Shaping a nanobody against a Streptomyces acyl carrier protein

The target is the acyl carrier protein of Streptomyces varsoviensis: MVRDDIVDLMVSTFEVAPDDIRDDAGLEELGLDSMAQVELADRVGATLGLDIPEEEFTGNSTLGDIVEAVQRRQERQKEARSS

The starting nanobody, numbered sequentially and not by an antibody scheme: QVQLVESGGGLVQAGGSLRLSCVVSGSTISDNLMGWYRQAPGKQRELVAAITGGGRTKYVDSVKGRFTISKDNAKKTVYLQMNSLKPEDTADYFCNLRSFERGGENVWGQGTQVTVSS

A model of the two together, with the target as the first chain:
């Protein structure tokens, strides 16, 4: 779910080649420079209704790291609502 | 054709302020990533500040608290307010527009020189 949303943005908006997308792929390896990473974080946050700090999307981050970080924030948001 | 025209550069003493402007023609700026970059002699061009289509801003650490990027979508203009200027800020400053649509554009202005004297 989170992964699919992120991958859809990477392919549709940022024109990342679908064949290059793997969980261990780095964002810069996928062609997303530091500014594209800021824009990606902004659009992911808007899509999922989350506040995602730019620090979650660093040049050393992989797709897997980002998916995990975003899932963690989504879970904290769910827990806050249920309490 | 998308064109970017910078203005507002000049000579200023350390501690002073300048406001750079970048007027965009041939495109909107509301959905584009806009940025200010600088290049000092003998150095690579580096990011100074950026503003996303949604208004999120990013700054290089050396300018945080001193520089502010902003935009006016209706005027198609991007600004860089530079306060507490240092000699280290001396560089040619370039405006950049990046489109993330298919076939996305990456357009640069001609640059405006900022010289900060001690």
């Amino acid at each position: 779910m989170v992964r699919d949303d992120i991958v859809d943005l990477m392919v549709s908006t940022f024109e990342v080649a679908p064949d290059d997308i793997r969980d261990d792929a780095g964002l810069e390896e996928l062609g997303l420079d530091s500014m594209a990473q800021v824009e990606l974080a902004d659009r992911v946050g808007a899509t999922l209704g989350l506040d995602i700090p730019e620090e979650e999307f660093t040049g050393n981050s992989t797709l897997g790291d980002i998916v995990e970080a975003v899932q963690r924030r989504q879970e904290r948001q769910k827990e806050a609502r249920s309490s | 054709q998308v064109q970017l025209v910078e203005s507002g550069g000049g000579l200023v003493q350390a501690g002073g302020s300048l406001r750079l402007s970048c007027v965009v023609s041939g495109s909107t700026i509301s959905d584009n990533l806009m940025g200010w970059y600088r290049q000092a002699p003998g150095k690579q061009r580096e990011l100074v500040a950026a503003i996303t289509g949604g208004g999120r801003t990013k700054y290089v650490d050396s300018v945080k608290g001193r520089f502010t990027i902003s935009k006016d979508n209706a005027k198609k203009t991007v600004y860089l307010q530079m306060n507490s200027l240092k000699p280290e800020d001396t560089a040619d400053y370039f405006c950049n527009l990046r489109s993330f649509e298919r076939g996305g554009e990456n357009v640069w202005g001609q640059g405006t020189q900022v010289t900060v004297s001690s």

All structures and binding effects here are model predictions, and experiments might show otherwise.

Would L33P/T52S/R102K be a step backward for this binder? No, it is a predicted step forward and becomes the reference, the design to beat. In CDR1, P33 trades the target's M35 for E39. In CDR2, S52 keeps target V38 and E39 and adds D42, while binder G53 and K58 gain hydrogen bonds to target E39 and Q37. K102 in CDR3 makes no lasting contact, so the gain may come from CDR2 settling closer.

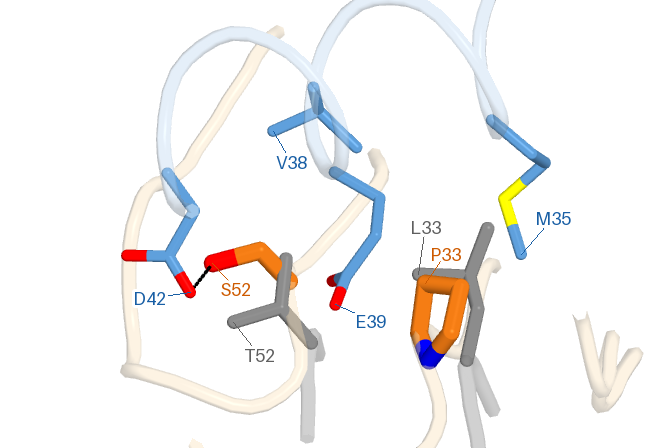
T52S and L33P, with old side chains gray, new ones orange and the target's M35, V38, E39 and D42 blue. Each close-up shows one of several predicted models, with close polar atoms joined by dashes; the discussion ignores those that don't recur across predictions.

How does G54E/R56Y/R98I/F100H stack up against the reference? Far behind in predicted binding, with no reliable placement on the target. The variant removes R98's salt bridge to target D33, alters two other contact residues, and puts glutamate beside target D42. Losing positive charge and adding negative probably suits this acidic surface poorly.

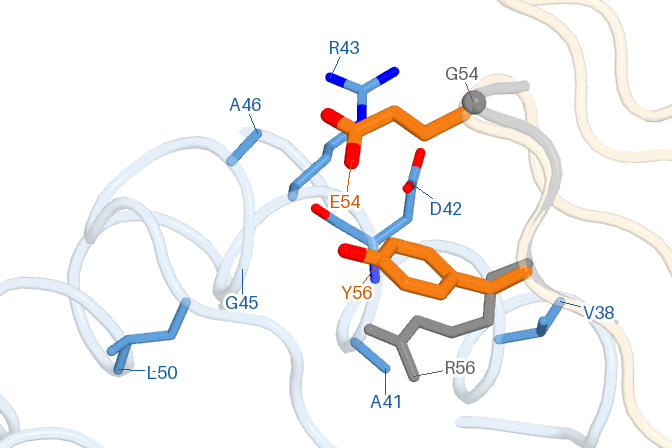
R56Y and G54E, laid onto the earlier design's pose, near target V38, A41 and D42.

Does P33R/G54S/E101S do anything to binding at all? Yes, it is predicted to weaken it greatly, and the binding position becomes uncertain. E101 had formed a salt bridge with target R43. Arginine might seem a match for target E39, but may be too long for the space P33 occupies.

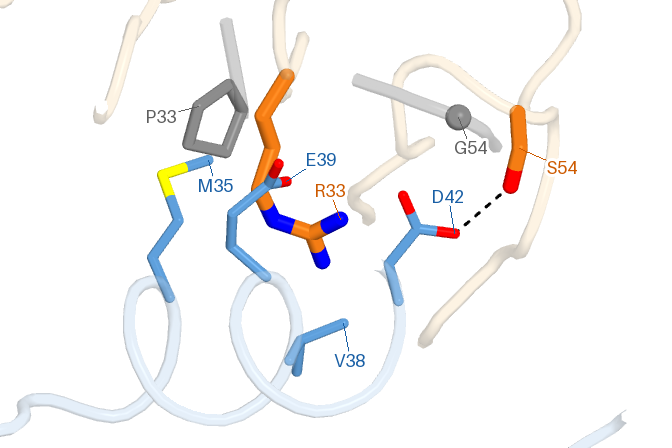
P33R and G54S with target M35, V38, E39 and D42.

What's the binding verdict on D31F/G35P/S52K/T57D? Strongly unfavorable, by prediction, with no dependable bound arrangement. Of these positions, only S52 sits firmly against the target, at V38, E39 and D42, where lysine may not fit. Proline at binder position 35 could also distort a strand of the nanobody.

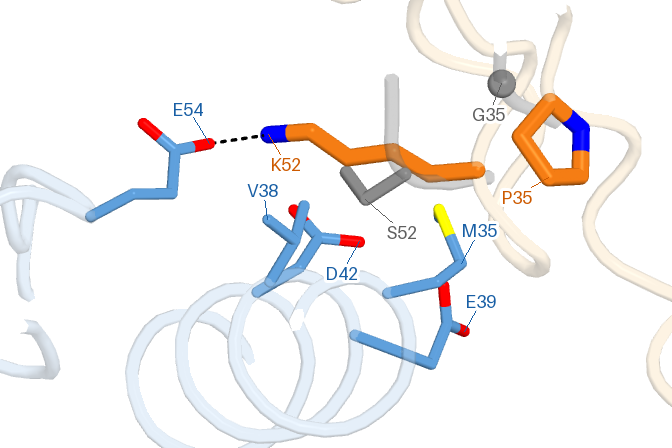
S52K and G35P with target M35, V38, E39 and D42.

True or false: G54R/F100W/E101G/K102R strengthens binding. True, predicted binding improves, and this is the new reference. R54 keeps glycine's backbone hydrogen bond to target D42, adds a salt bridge to it and reaches target A46. W100 covers the target's nonpolar F14, M35 and A36, and R102's backbone bonds to target E15. Together these apparently outweigh losing E101's salt bridge to target R43.

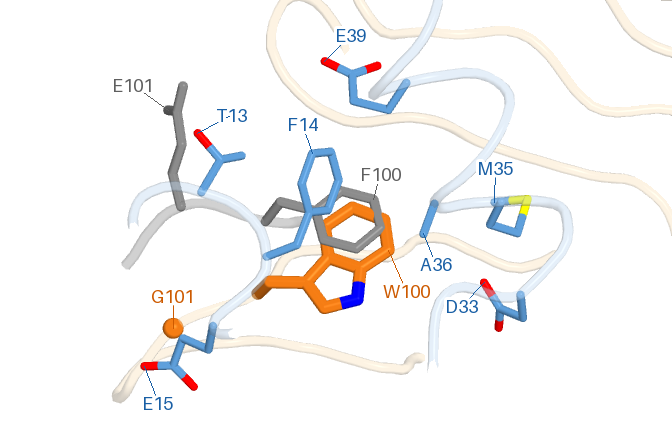
F100W and E101G with target T13, F14, E15, M35 and A36.

Keep, cut, or indifferent on P33A/K58R? Keep; computed binding improves, so the reference moves here. R58 retains lysine's contacts with target Q37 and V38, and adds a salt bridge to E54 and a hydrogen bond to F57's backbone. Arginine's broad tip can serve several partners at once. A33 eases away from target M35 and E39, while binder G101 forms a backbone-to-backbone bond with target T13.

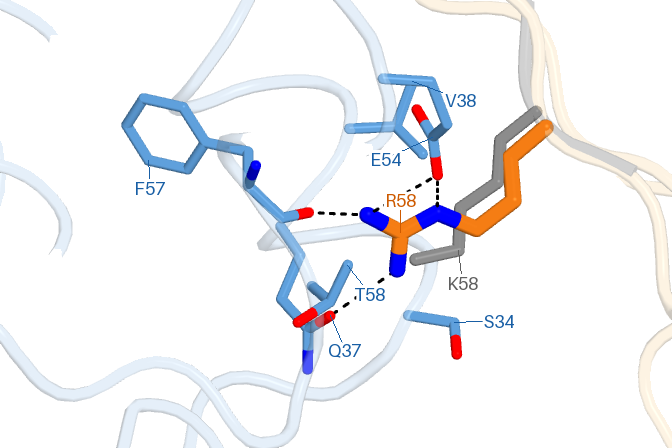
K58R with target Q37, V38, E54 and F57.

Would R98F/G101T set the binder back? Yes, modelled binding worsens sharply. F98 lies against target F14, M35, A36 and E39, but gives up the salt bridge to D33, and T101 loses the backbone bond to target T13. Extra nonpolar contact seems a poor substitute for these polar links.

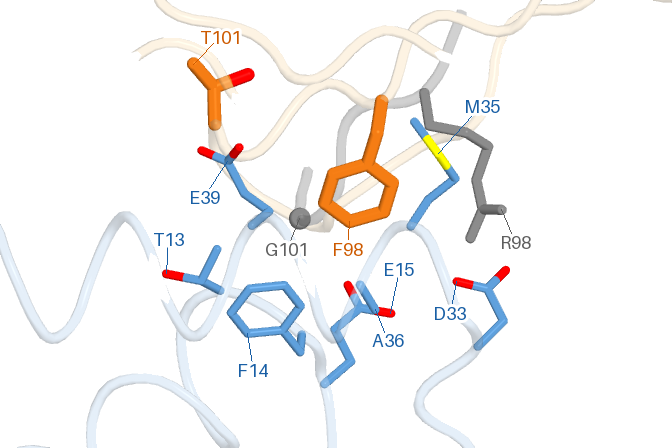
R98F and G101T with target T13, F14, D33, M35 and A36.

How does S52T/G103Y compare with the reference? Roughly level in predicted binding, so the reference stays. Threonine preserves serine's hydrogen bond to target D42, and position 103 in CDR3 stays clear of the target either way. Nearby bonds are exchanged with no evident net benefit.

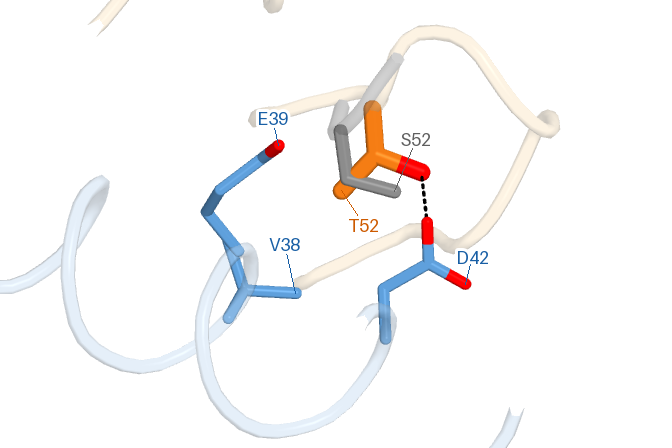
S52T with target V38, E39 and D42.

Does G53P/R58K/R98K/G101N affect binding at all? Yes, it is expected to be much weaker. Both lysines keep the charge, yet the salt bridges to target E54 and D33 disappear, suggesting that arginine's reach and shape matter. Proline cannot donate G53's backbone hydrogen bond to target E39, and N101 bonds to target R43 in place of T13.

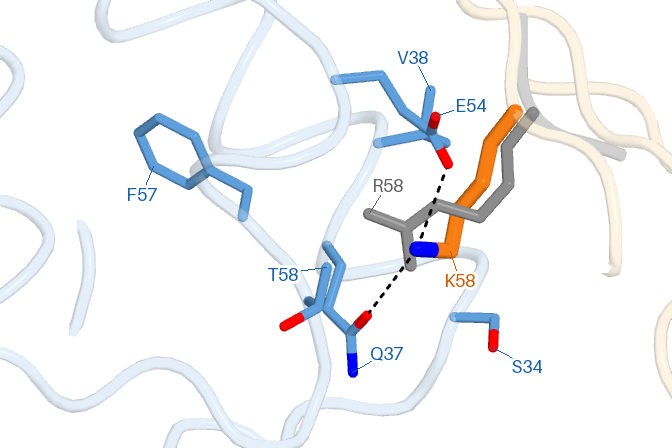
R58K with target S34, Q37, E54 and F57.

What's the verdict on S52M/G55E/R56Y/R102P? Much weaker predicted binding. M52 has no hydroxyl to bond with target D42. Y56 still rests on target V38, A41 and D42, but loses arginine's links to E54 and the P53 backbone. E55 also brings negative charge to a position beside target D42.

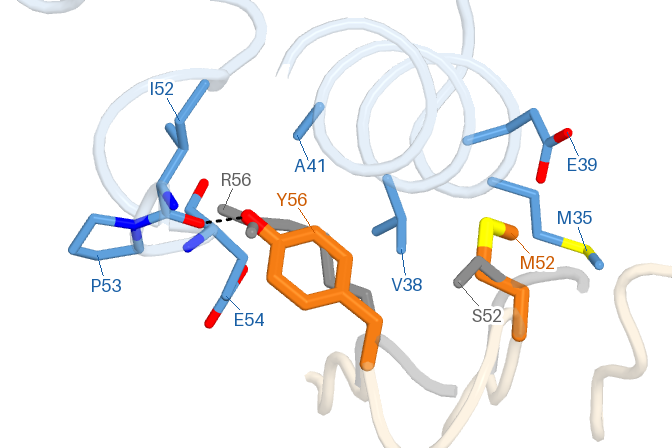
R56Y and S52M with target V38, E39, A41, P53 and E54.

True or false: R58Y/N96M/G101Y strengthens binding. False; computed binding falls steeply. Y58 touches target S34 and V38 but loses the polar links to Q37, E54 and F57, and Y101 loses the bond to target T13. In CDR3, M96 gains contact with target M35, apparently too little to compensate.

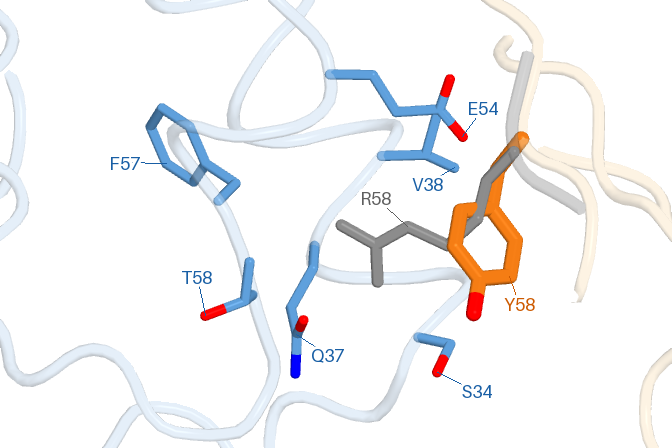
R58Y with target Q37, V38, E54 and F57.

What's the call on S52T/Y59I/N96L/N106D? Keep; predicted binding improves, making this the reference. L96 settles against target M35, which asparagine only grazed, a natural nonpolar pairing. Binder R56 gains a salt bridge to target D51, and R58 bonds to target S34. T52 keeps serine's contacts, while I59 and D106 have no lasting ones. Leucine is a plausible contributor, though it is never tested alone.

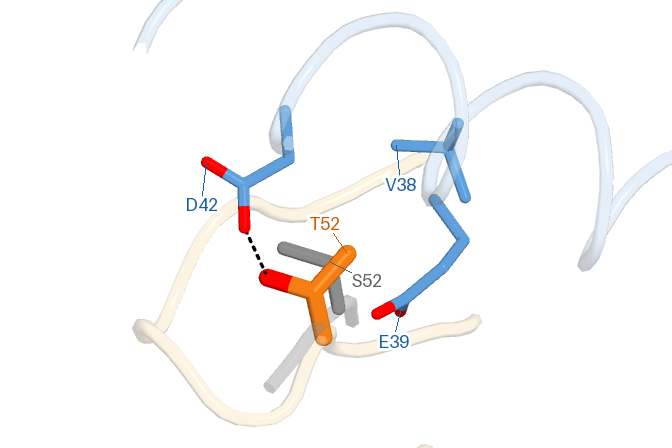
S52T with target V38, E39 and D42.

Would T57A/R58S/L96D be a step backward? Yes, a large one in the prediction. Short S58 still reaches target V38 and E54 but loses the salt bridge and the bonds to S34, Q37 and F57. D96 puts a charge beside the target's nonpolar M35 and hardly meets it. T57 had little contact to lose.

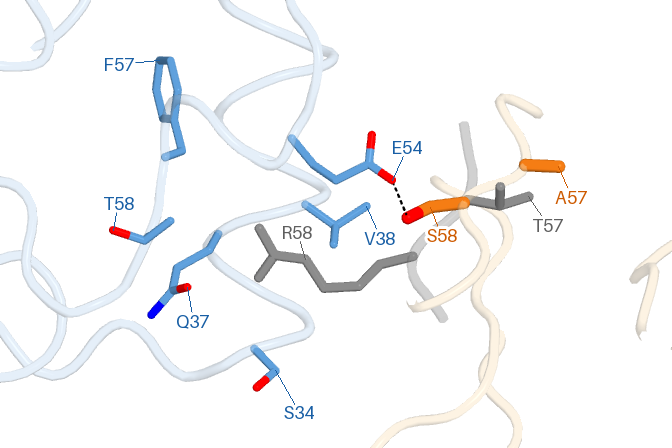
R58S and T57A with target S34, Q37, E54 and F57.

Where does L96Y/R102I stand against the reference? Behind it in modelled binding. Y96 still contacts target M35, but binder R98 no longer does, perhaps crowded by the ring. I102 lays a nonpolar side chain against the target's charged E15. The contacts do not settle which change costs more.

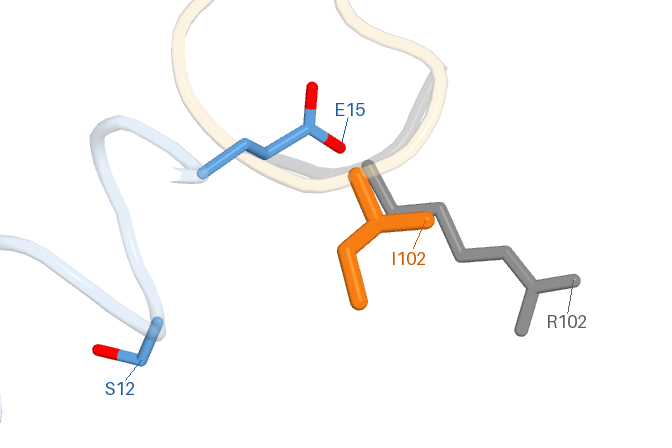
R102I with target S12 and E15.

Does A33V/G35P make any difference? Yes, predicted binding drops sharply, and no convincing placement emerges. Both original residues only brush the target around M35, so lost contacts explain little. As in the earlier G35P variant, proline may be disturbing the nanobody's fold.

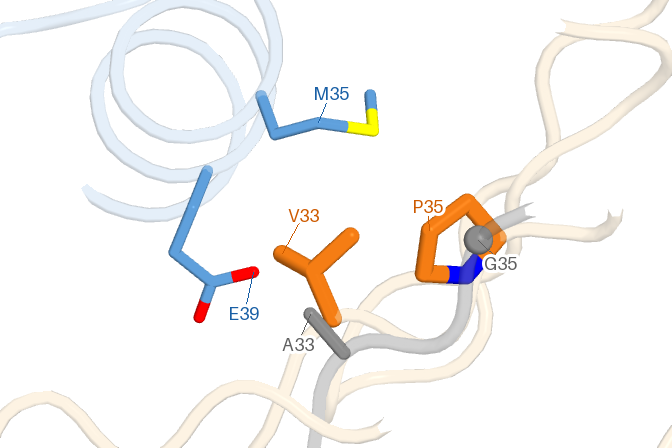
A33V and G35P with target M35 and E39.

What's the binding verdict on T52K/R54V/R58Y/G101Q? Very unfavorable, by prediction, with the binding position again unresolved. The changes replace the residues that bond to target D42, E54 and T13, probably removing too many anchors at once.

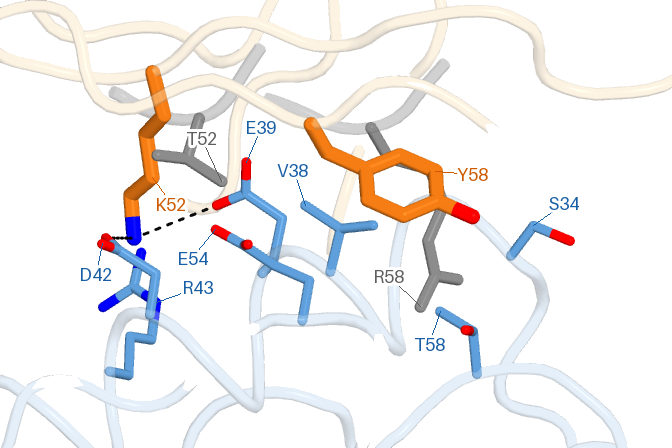
R58Y and T52K with target S34, V38, E39, D42 and E54.

The best design is the reference established by S52T/Y59I/N96L/N106D, with a confidently modelled interface and far better predicted binding than the start: QVQLVESGGGLVQAGGSLRLSCVVSGSTISDNAMGWYRQAPGKQRELVAAITGRGRTRIVDSVKGRFTISKDNAKKTVYLQMNSLKPEDTADYFCLLRSWGRGGEDVWGQGTQVTVSS

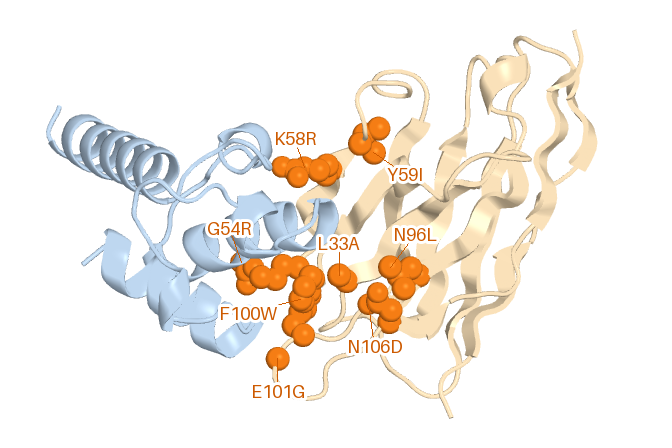
The final complex, with the target pale blue, the binder pale orange and side chains that differ from the start as orange spheres.

What does this target want? The predictions favor arginines facing its acidic residues: binder R54 at target D42, R56 at D51, R98 at D33, and R58 at E54 with further bonds to S34, Q37 and F57. They also favor nonpolar cover for target M35, supplied by binder L96, framework Y37 and L47, and W100, whose ring extends over target F14 and A36. Binder position 52 suits a small hydroxyl side chain, serine or threonine, at target D42, and 101 suits glycine, whose backbone meets target T13.

The predictions argue against replacing those arginines, even with lysine at 58 and 98. They also disfavor long side chains at binder position 52, proline at 35 or 53, and acids at 54, 55 or 96. Because every variant combines changes, each preference remains an inference.